# Swapping nanobody side chains against a bacterial Mrr-like domain

The target was a bacterial restriction system protein with an Mrr-like N-terminal domain: MGLKAHQIAVENINIPGKSSNVDATKYLAMKKAMLEILSATRPGLTQKEILQQVKAHLPESVFPQGATSGWWAKTVQLDLEAKGVVKRETCKPLRWHKA

The starting nanobody was: QWQLVESGGGLVQAGGSLRLSCTASGFTFSDGLFGWYRQTAGNEREWVAFIDDGDGTDYADSVKGRFTISRDNAKNTVYLQMNSLKPEDTAVYYCAAGDIEDTDLSWGQGTPVTVSS

Co-folded model of the target and the binder:
Amino acid sequence: MGLKAHQIAVENINIPGKSSNVDATKYLAMKKAMLEILSATRPGLTQKEILQQVKAHLPESVFPQGATSGWWAKTVQLDLEAKGVVKRETCKPLRWHKA
Amino acid sequence: QWQLVESGGGLVQAGGSLRLSCTASGFTFSDGLFGWYRQTAGNEREWVAFIDDGDGTDYADSVKGRFTISRDNAKNTVYLQMNSLKPEDTAVYYCAAGDIEDTDLSWGQGTPVTVSS
Repeated sequence: MGLKAHQIAVENINIPGKSSNVDATKYLAMKKAMLEILSATRPGLTQKEILQQVKAHLPESVFPQGATSGWWAKTVQLDLEAKGVVKRETCKPLRWHKA
Repeated sequence: QWQLVESGGGLVQAGGSLRLSCTASGFTFSDGLFGWYRQTAGNEREWVAFIDDGDGTDYADSVKGRFTISRDNAKNTVYLQMNSLKPEDTAVYYCAAGDIEDTDLSWGQGTPVTVSS
């Protein structure tokens, strides 16, 4: 398992036991932004609300004009869920909050 | 879920170019978020490039300036143009897709790329 100094291994809650290596700077900036917008109490945010709200919390130098932030949000959300930092709620539409 | 089919891989000399294609179906393509990953033997998949629904792009440092991700919504196809290829670019390349309604990523079968010195 070759983890380079500027990479973080991300998991996916839907595919247990598998991981991918992604850029650490992008991952950490998105993780910080996501944890700033998510509540520890219900009701949490929908996936659409997360994608919309996280943009205001992203550093412009890392995500110029929010480019690709949707991909990074989905990547980080699935990883944080796999690691037990974020939980989904069984409502429709689905909502997420901090564990 | 997205149905993704990669093509365009093969054997190429160092310094050469290849264009990978990923044809997507199953959802409205123009709403899709797409990416390319690659995997070498004995290692985890690593991120290569992302493209969003507004044509914003991002690249891993190792490929920046050499690779270009693009999309053609009329052809439901995402491309990875790989220039100035190096032996360390040798990998199986995977297309990935997602959207707001999908809580997971969809993956293609992969297309192998070998860059010989």

The site centred on the target's helical stretch around W71, W72 and K74, which all three binding loops (CDRs) approached. The nanobody's framework also took part, with R45 and W47 pairing backbone to backbone with target N21. Numbering runs sequentially along each chain, without an antibody scheme.

All structures and binding effects here are model predictions, so experiments might show something different.

## G98->W + I100->V

These CDR3 swaps were predicted to be damaging. G98 had only grazed target W71 and K74, whereas tryptophan rested against both and reached L78. The shorter valine, however, lost I100's contacts with target K48 and L51, and framework E46 lost its salt bridge to target K4. Those losses may have outweighed the gain.

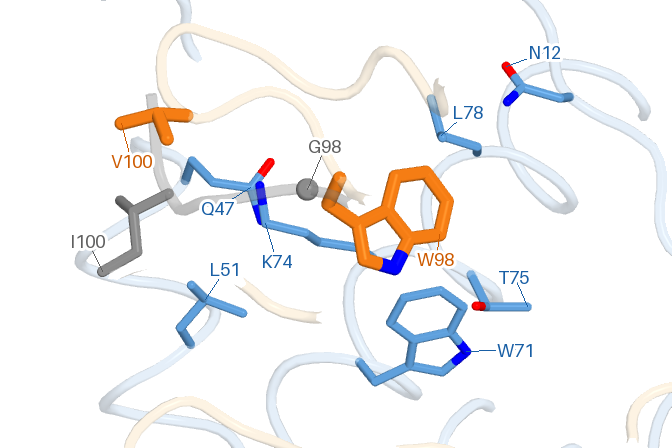
G98->W + I100->V near target L51, W71 and K74, with old side chains gray, new ones orange and target residues blue. Throughout, dashed lines are the polar contacts of just the one model drawn; the text follows the consensus of the predictions, so the two can differ.

## L33->P

Proline at CDR1 position 33 made the nanobody far less likely to bind, by the model. Leucine had lain against target G70 and W71, and the variant could not be placed reliably. Proline restricts the backbone and lacks an amide hydrogen, so it may have distorted the loop.

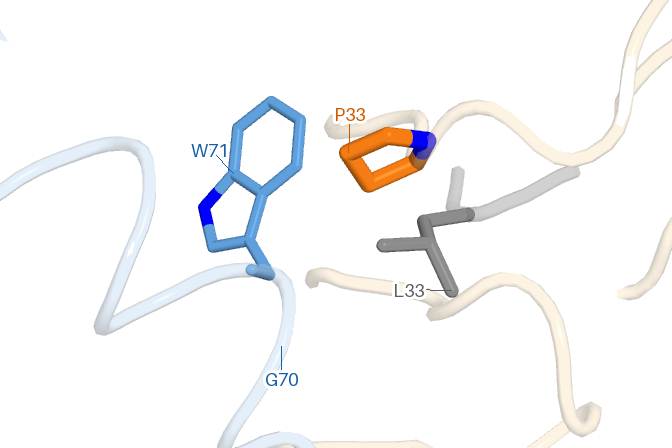
L33->P beside target G70 and W71.

## L33->E + G98->W

This pair was predicted to be advantageous and became the running best. E33 traded leucine's packing for a hydrogen bond to the backbone of target W71, while W98 spread across target Q47, G70, W71 and K74. The large ring plausibly filled space that glycine had left empty, this time with I100 intact, although neither swap was tested alone.

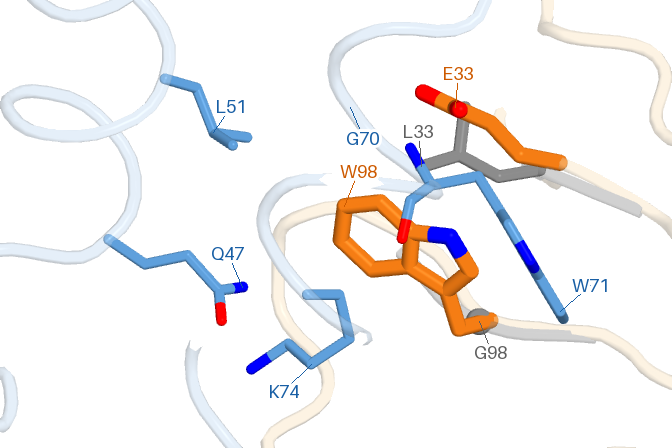
L33->E + G98->W with target Q47, G70, W71 and K74.

## W98->F + I100->A

By the model, shrinking both CDR3 residues made binding less likely. F98 kept target W71 and K74 but exchanged Q47 and G70 for T75 and L78. Alanine lost isoleucine's hold on target Q47, K48 and L51, probably because a methyl group reaches so little surface.

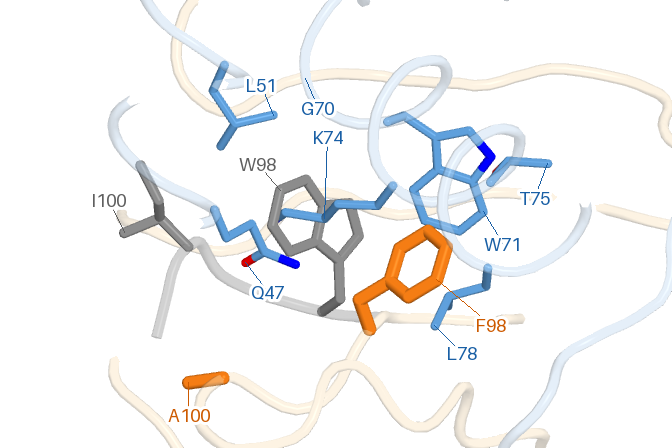
W98->F + I100->A among target Q47, L51, W71 and K74.

## D102->E + D104->Y

Together, these CDR3 swaps were predicted to be severely damaging. D102's backbone had hydrogen-bonded to target Q47, and D104 had bonded to target N12 and N14. No dependable complex emerged afterwards. A bulky tyrosine may fit poorly among those asparagines, though glutamate could share the blame.

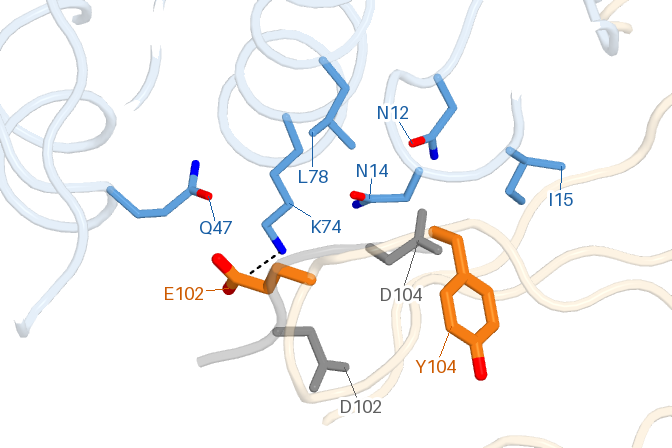
D102->E + D104->Y near target N12, N14 and Q47.

## D52->Y + T103->A

This variant was much less likely to bind, by the model. In CDR2, D52 had hydrogen-bonded to the backbone of target T68, while T103 in CDR3 had met target N14 and L94. Either swap could have disturbed these contacts, but the new arrangement was too uncertain to tell.

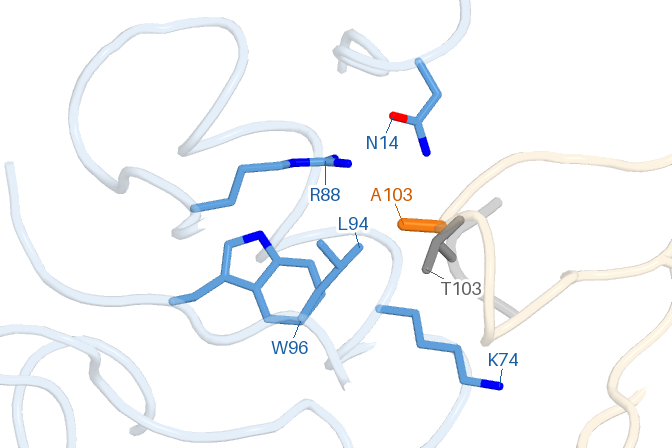
T103->A beside target N14, R88 and L94.

## D52->N + W98->V

The model predicted this pair to be highly damaging and found no convincing placement. Asparagine kept D52's shape but removed its charge beside target T68. Valine removed the broad ring that had covered target G70 and W71, so both polar fit and packing may have suffered.

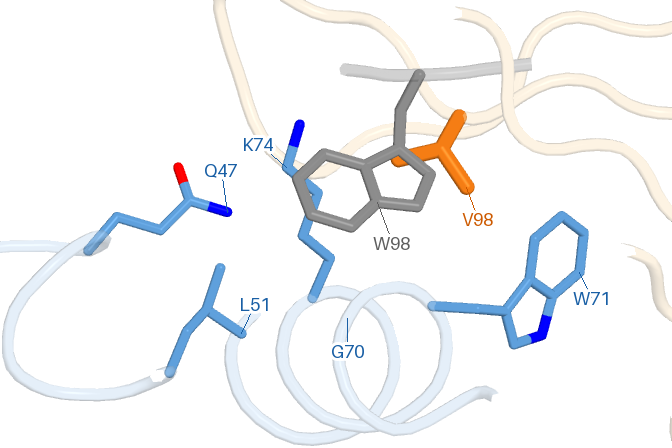
W98->V facing target G70, W71 and K74.

## I100->F + T103->S

Binding became far less likely with these swaps, by the model. I100 had leaned on target K48 and L51, and T103 on target L94. Phenylalanine adds a rigid ring and serine drops a methyl group, but without a trustworthy structure their effects remained unclear.

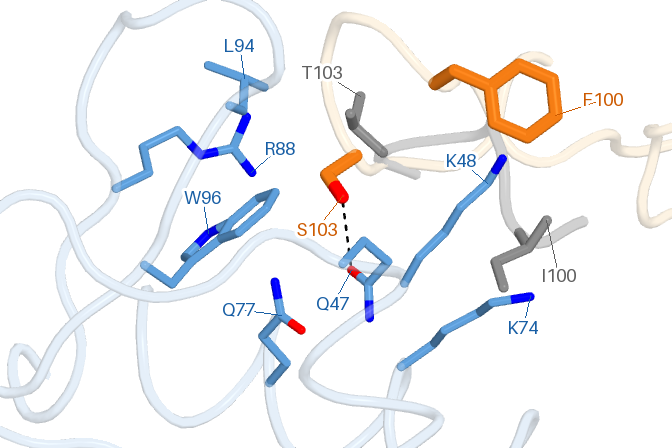
I100->F + T103->S near target K48, R88 and L94.

## W98->V + D99->K

These neighbouring swaps were predicted to be strongly damaging. V98 still touched target W71 and K74 but no longer reached Q47 or G70. D99 had only brushed target Q47, and lysine found no lasting partner. Binder I100 also lost target K48, suggesting that CDR3 sat less snugly.

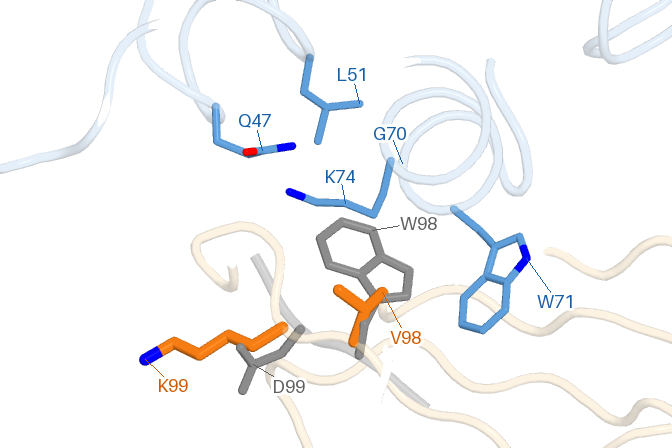
W98->V + D99->K with target Q47, G70, W71 and K74.

## D55->G

Glycine at CDR2 position 55 was predicted to be tolerated, with essentially no change. Neither residue made steady contact with the target, which probably explains the indifference, although binder T103 slipped off target L94. The swap was not kept.

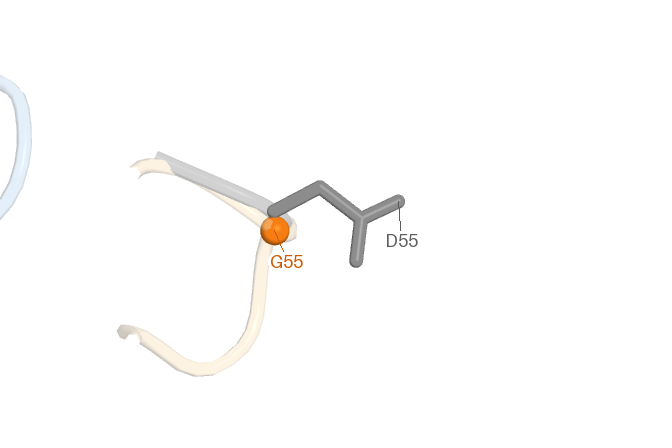
D55->G, with no target residue close enough to draw.

## T103->D

With aspartate at 103, the nanobody was more likely to bind, by the model, and this became the running best. D103 preserved threonine's backbone hydrogen bond to target N14 and its packing against L94. It added a salt bridge to target R88 and a backbone hydrogen bond to K74, while binder L105 gained target L78. Placing a negative charge beside arginine was the likeliest benefit.

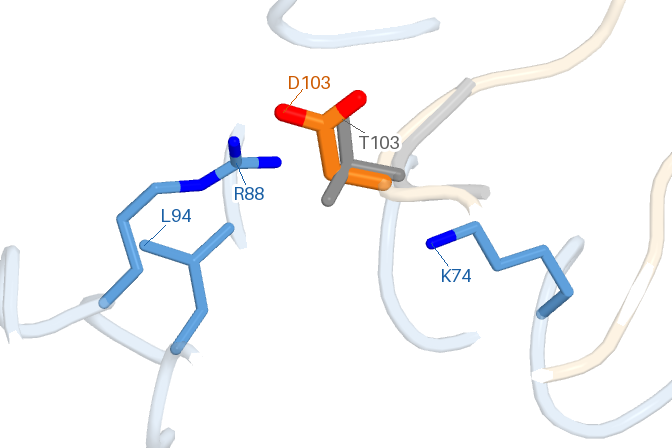
T103->D beside target K74, R88 and L94.

## F50->L + D52->L

Two leucines in CDR2 were predicted to be very damaging. F50 had nestled against target T68, W71 and W72, and D52 had bonded to the T68 backbone. Leucine offers neither an aromatic face nor a polar side chain, which may explain why no reliable binding arrangement appeared.

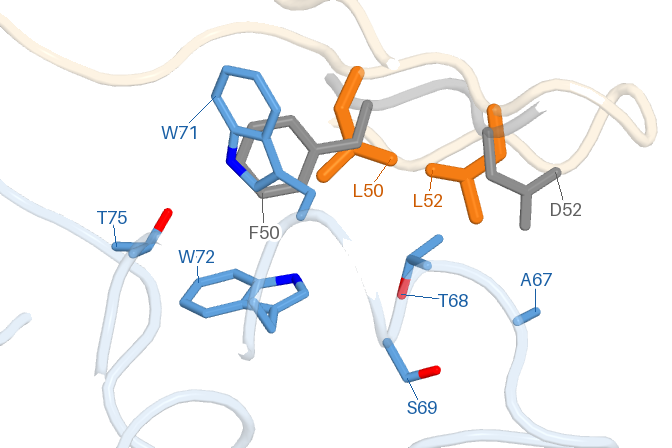
F50->L + D52->L near target T68, W71 and W72.

## G35->F + I100->Y

Adding these aromatics left binding much less likely, by the model. G35 in CDR1 had just skimmed target W71, and I100 had rested on target K48 and L51. Crowding at either spot was plausible, but the variant's position was too uncertain to confirm it.

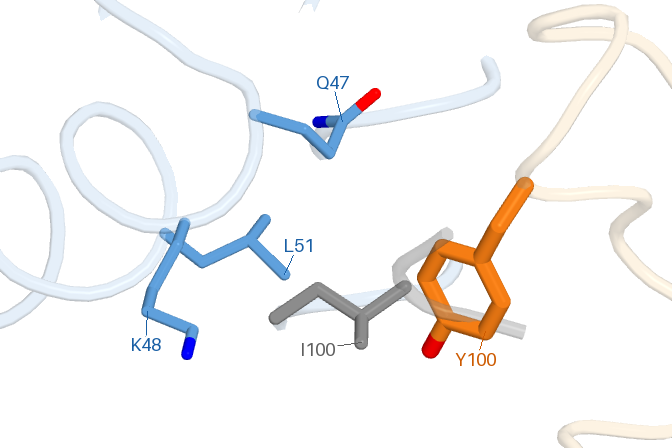
I100->Y near target Q47, K48 and L51, with the variant laid onto the earlier design's pose.

## D99->T + L105->I

This CDR3 pair was predicted to be advantageous and was carried forward as the running best. The contacts did not explain why. Position 99 had no steady partner before or after, and I105 touched target W71 and L78 just as leucine had. Both new side chains branch close to the backbone, which might have steadied the loop.

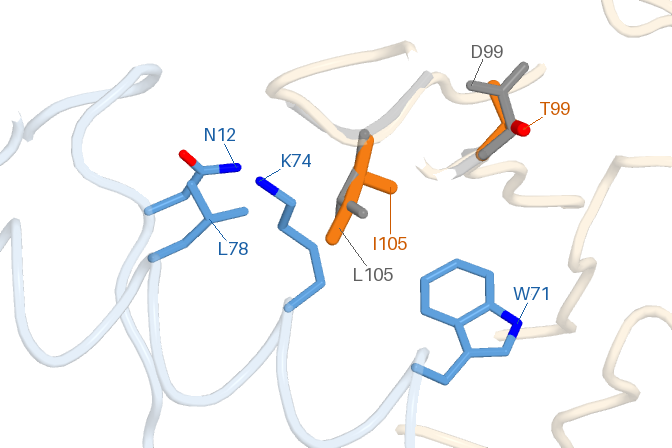
D99->T + L105->I with target W71, K74 and L78.

## I100->V + I105->L

These conservative swaps were predicted to be severely damaging. V100 retained isoleucine's contacts with target Q47, K48 and L51, while L105 kept target W71 but lost L78. So small a change hardly accounted for the drop, especially since leucine had reached that residue in an earlier design.

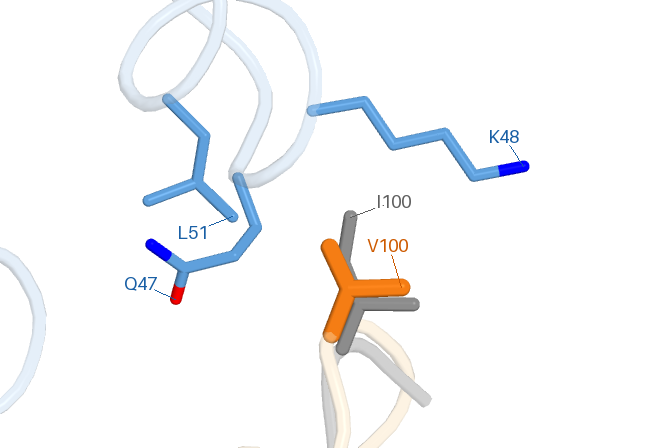
I100->V beside target Q47, K48 and L51.

## F34->I + A97->G

The model rated this variant less likely to bind. F34's backbone hydrogen bond to target W71 disappeared with isoleucine, while position 97 stayed at the fringe of the same tryptophan. Because the lost bond involved the backbone, the swaps may have acted by shifting CDR1.

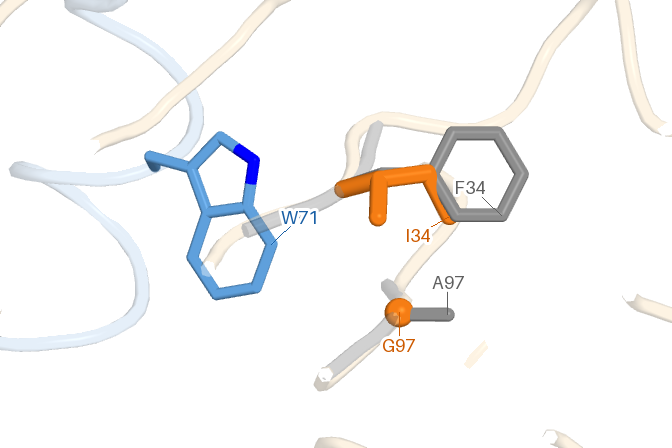
F34->I + A97->G around target W71.

## F50->M

Methionine at 50 was predicted to be damaging. It kept phenylalanine's contacts with target T68 and W71 but lost W72. Despite some gains elsewhere, binder F34, W98 and I105 all lost their hold on target W71, suggesting that the rigid ring had helped organise the surrounding interface.

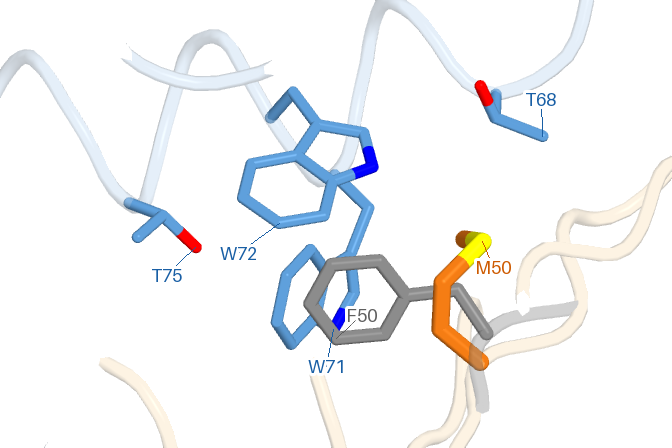
F50->M against target T68, W71 and W72.

## D52->Y

On its own, tyrosine at 52 made binding far less likely, by the model, and left no credible complex. Aspartate had sat against target T68 and bonded to its backbone, a fit that a much larger side chain probably could not reproduce. This swap may therefore have been enough to sink the earlier D52->Y + T103->A variant.

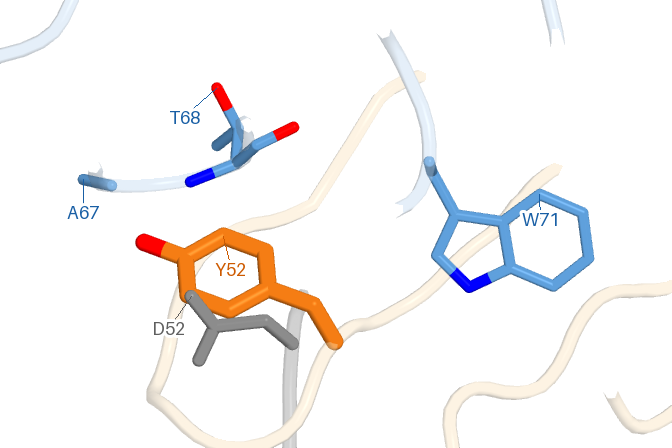
D52->Y beside target A67, T68 and W71.

## The overall best design

The best design carried L33->E + G98->W + D99->T + T103->D + L105->I. By the model, it was far more likely to bind than the start, and its interface was predicted with confidence.

Its sequence was: QWQLVESGGGLVQAGGSLRLSCTASGFTFSDGEFGWYRQTAGNEREWVAFIDDGDGTDYADSVKGRFTISRDNAKNTVYLQMNSLKPEDTAVYYCAAWTIEDDDISWGQGTPVTVSS

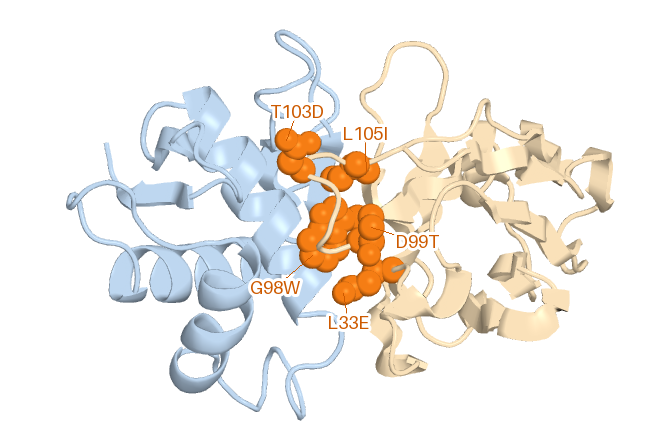
The final complex, with the target pale blue, the binder pale orange and side chains that differ from the start as orange spheres.

## What this target wants from a binder

The predictions favored surrounding target W71 with aromatic and hydrophobic side chains: phenylalanine at binder position 50, tryptophan at 98 and isoleucine at 105. Another isoleucine, at 100, covered target Q47, K48 and L51. W98 arrived with E33, and I105 with T99, so those gains belonged to the pairs.

Around that core, the model favored acidic residues with specific partners. Binder D52 met the backbone of target T68, D103 paired with target R88, and D104 bonded to target N12 and N14. Only D103 was an improvement isolated by a single swap. The framework pairing with target N21 and the salt bridges from binder E46 and D58 to target K4 and K26 also featured, though no swap tested them.

The predictions argued against proline at 33, methionine at 50 and tyrosine at 52. Every variant that shrank W98 or replaced I100 also fared worse, although each carried a second swap.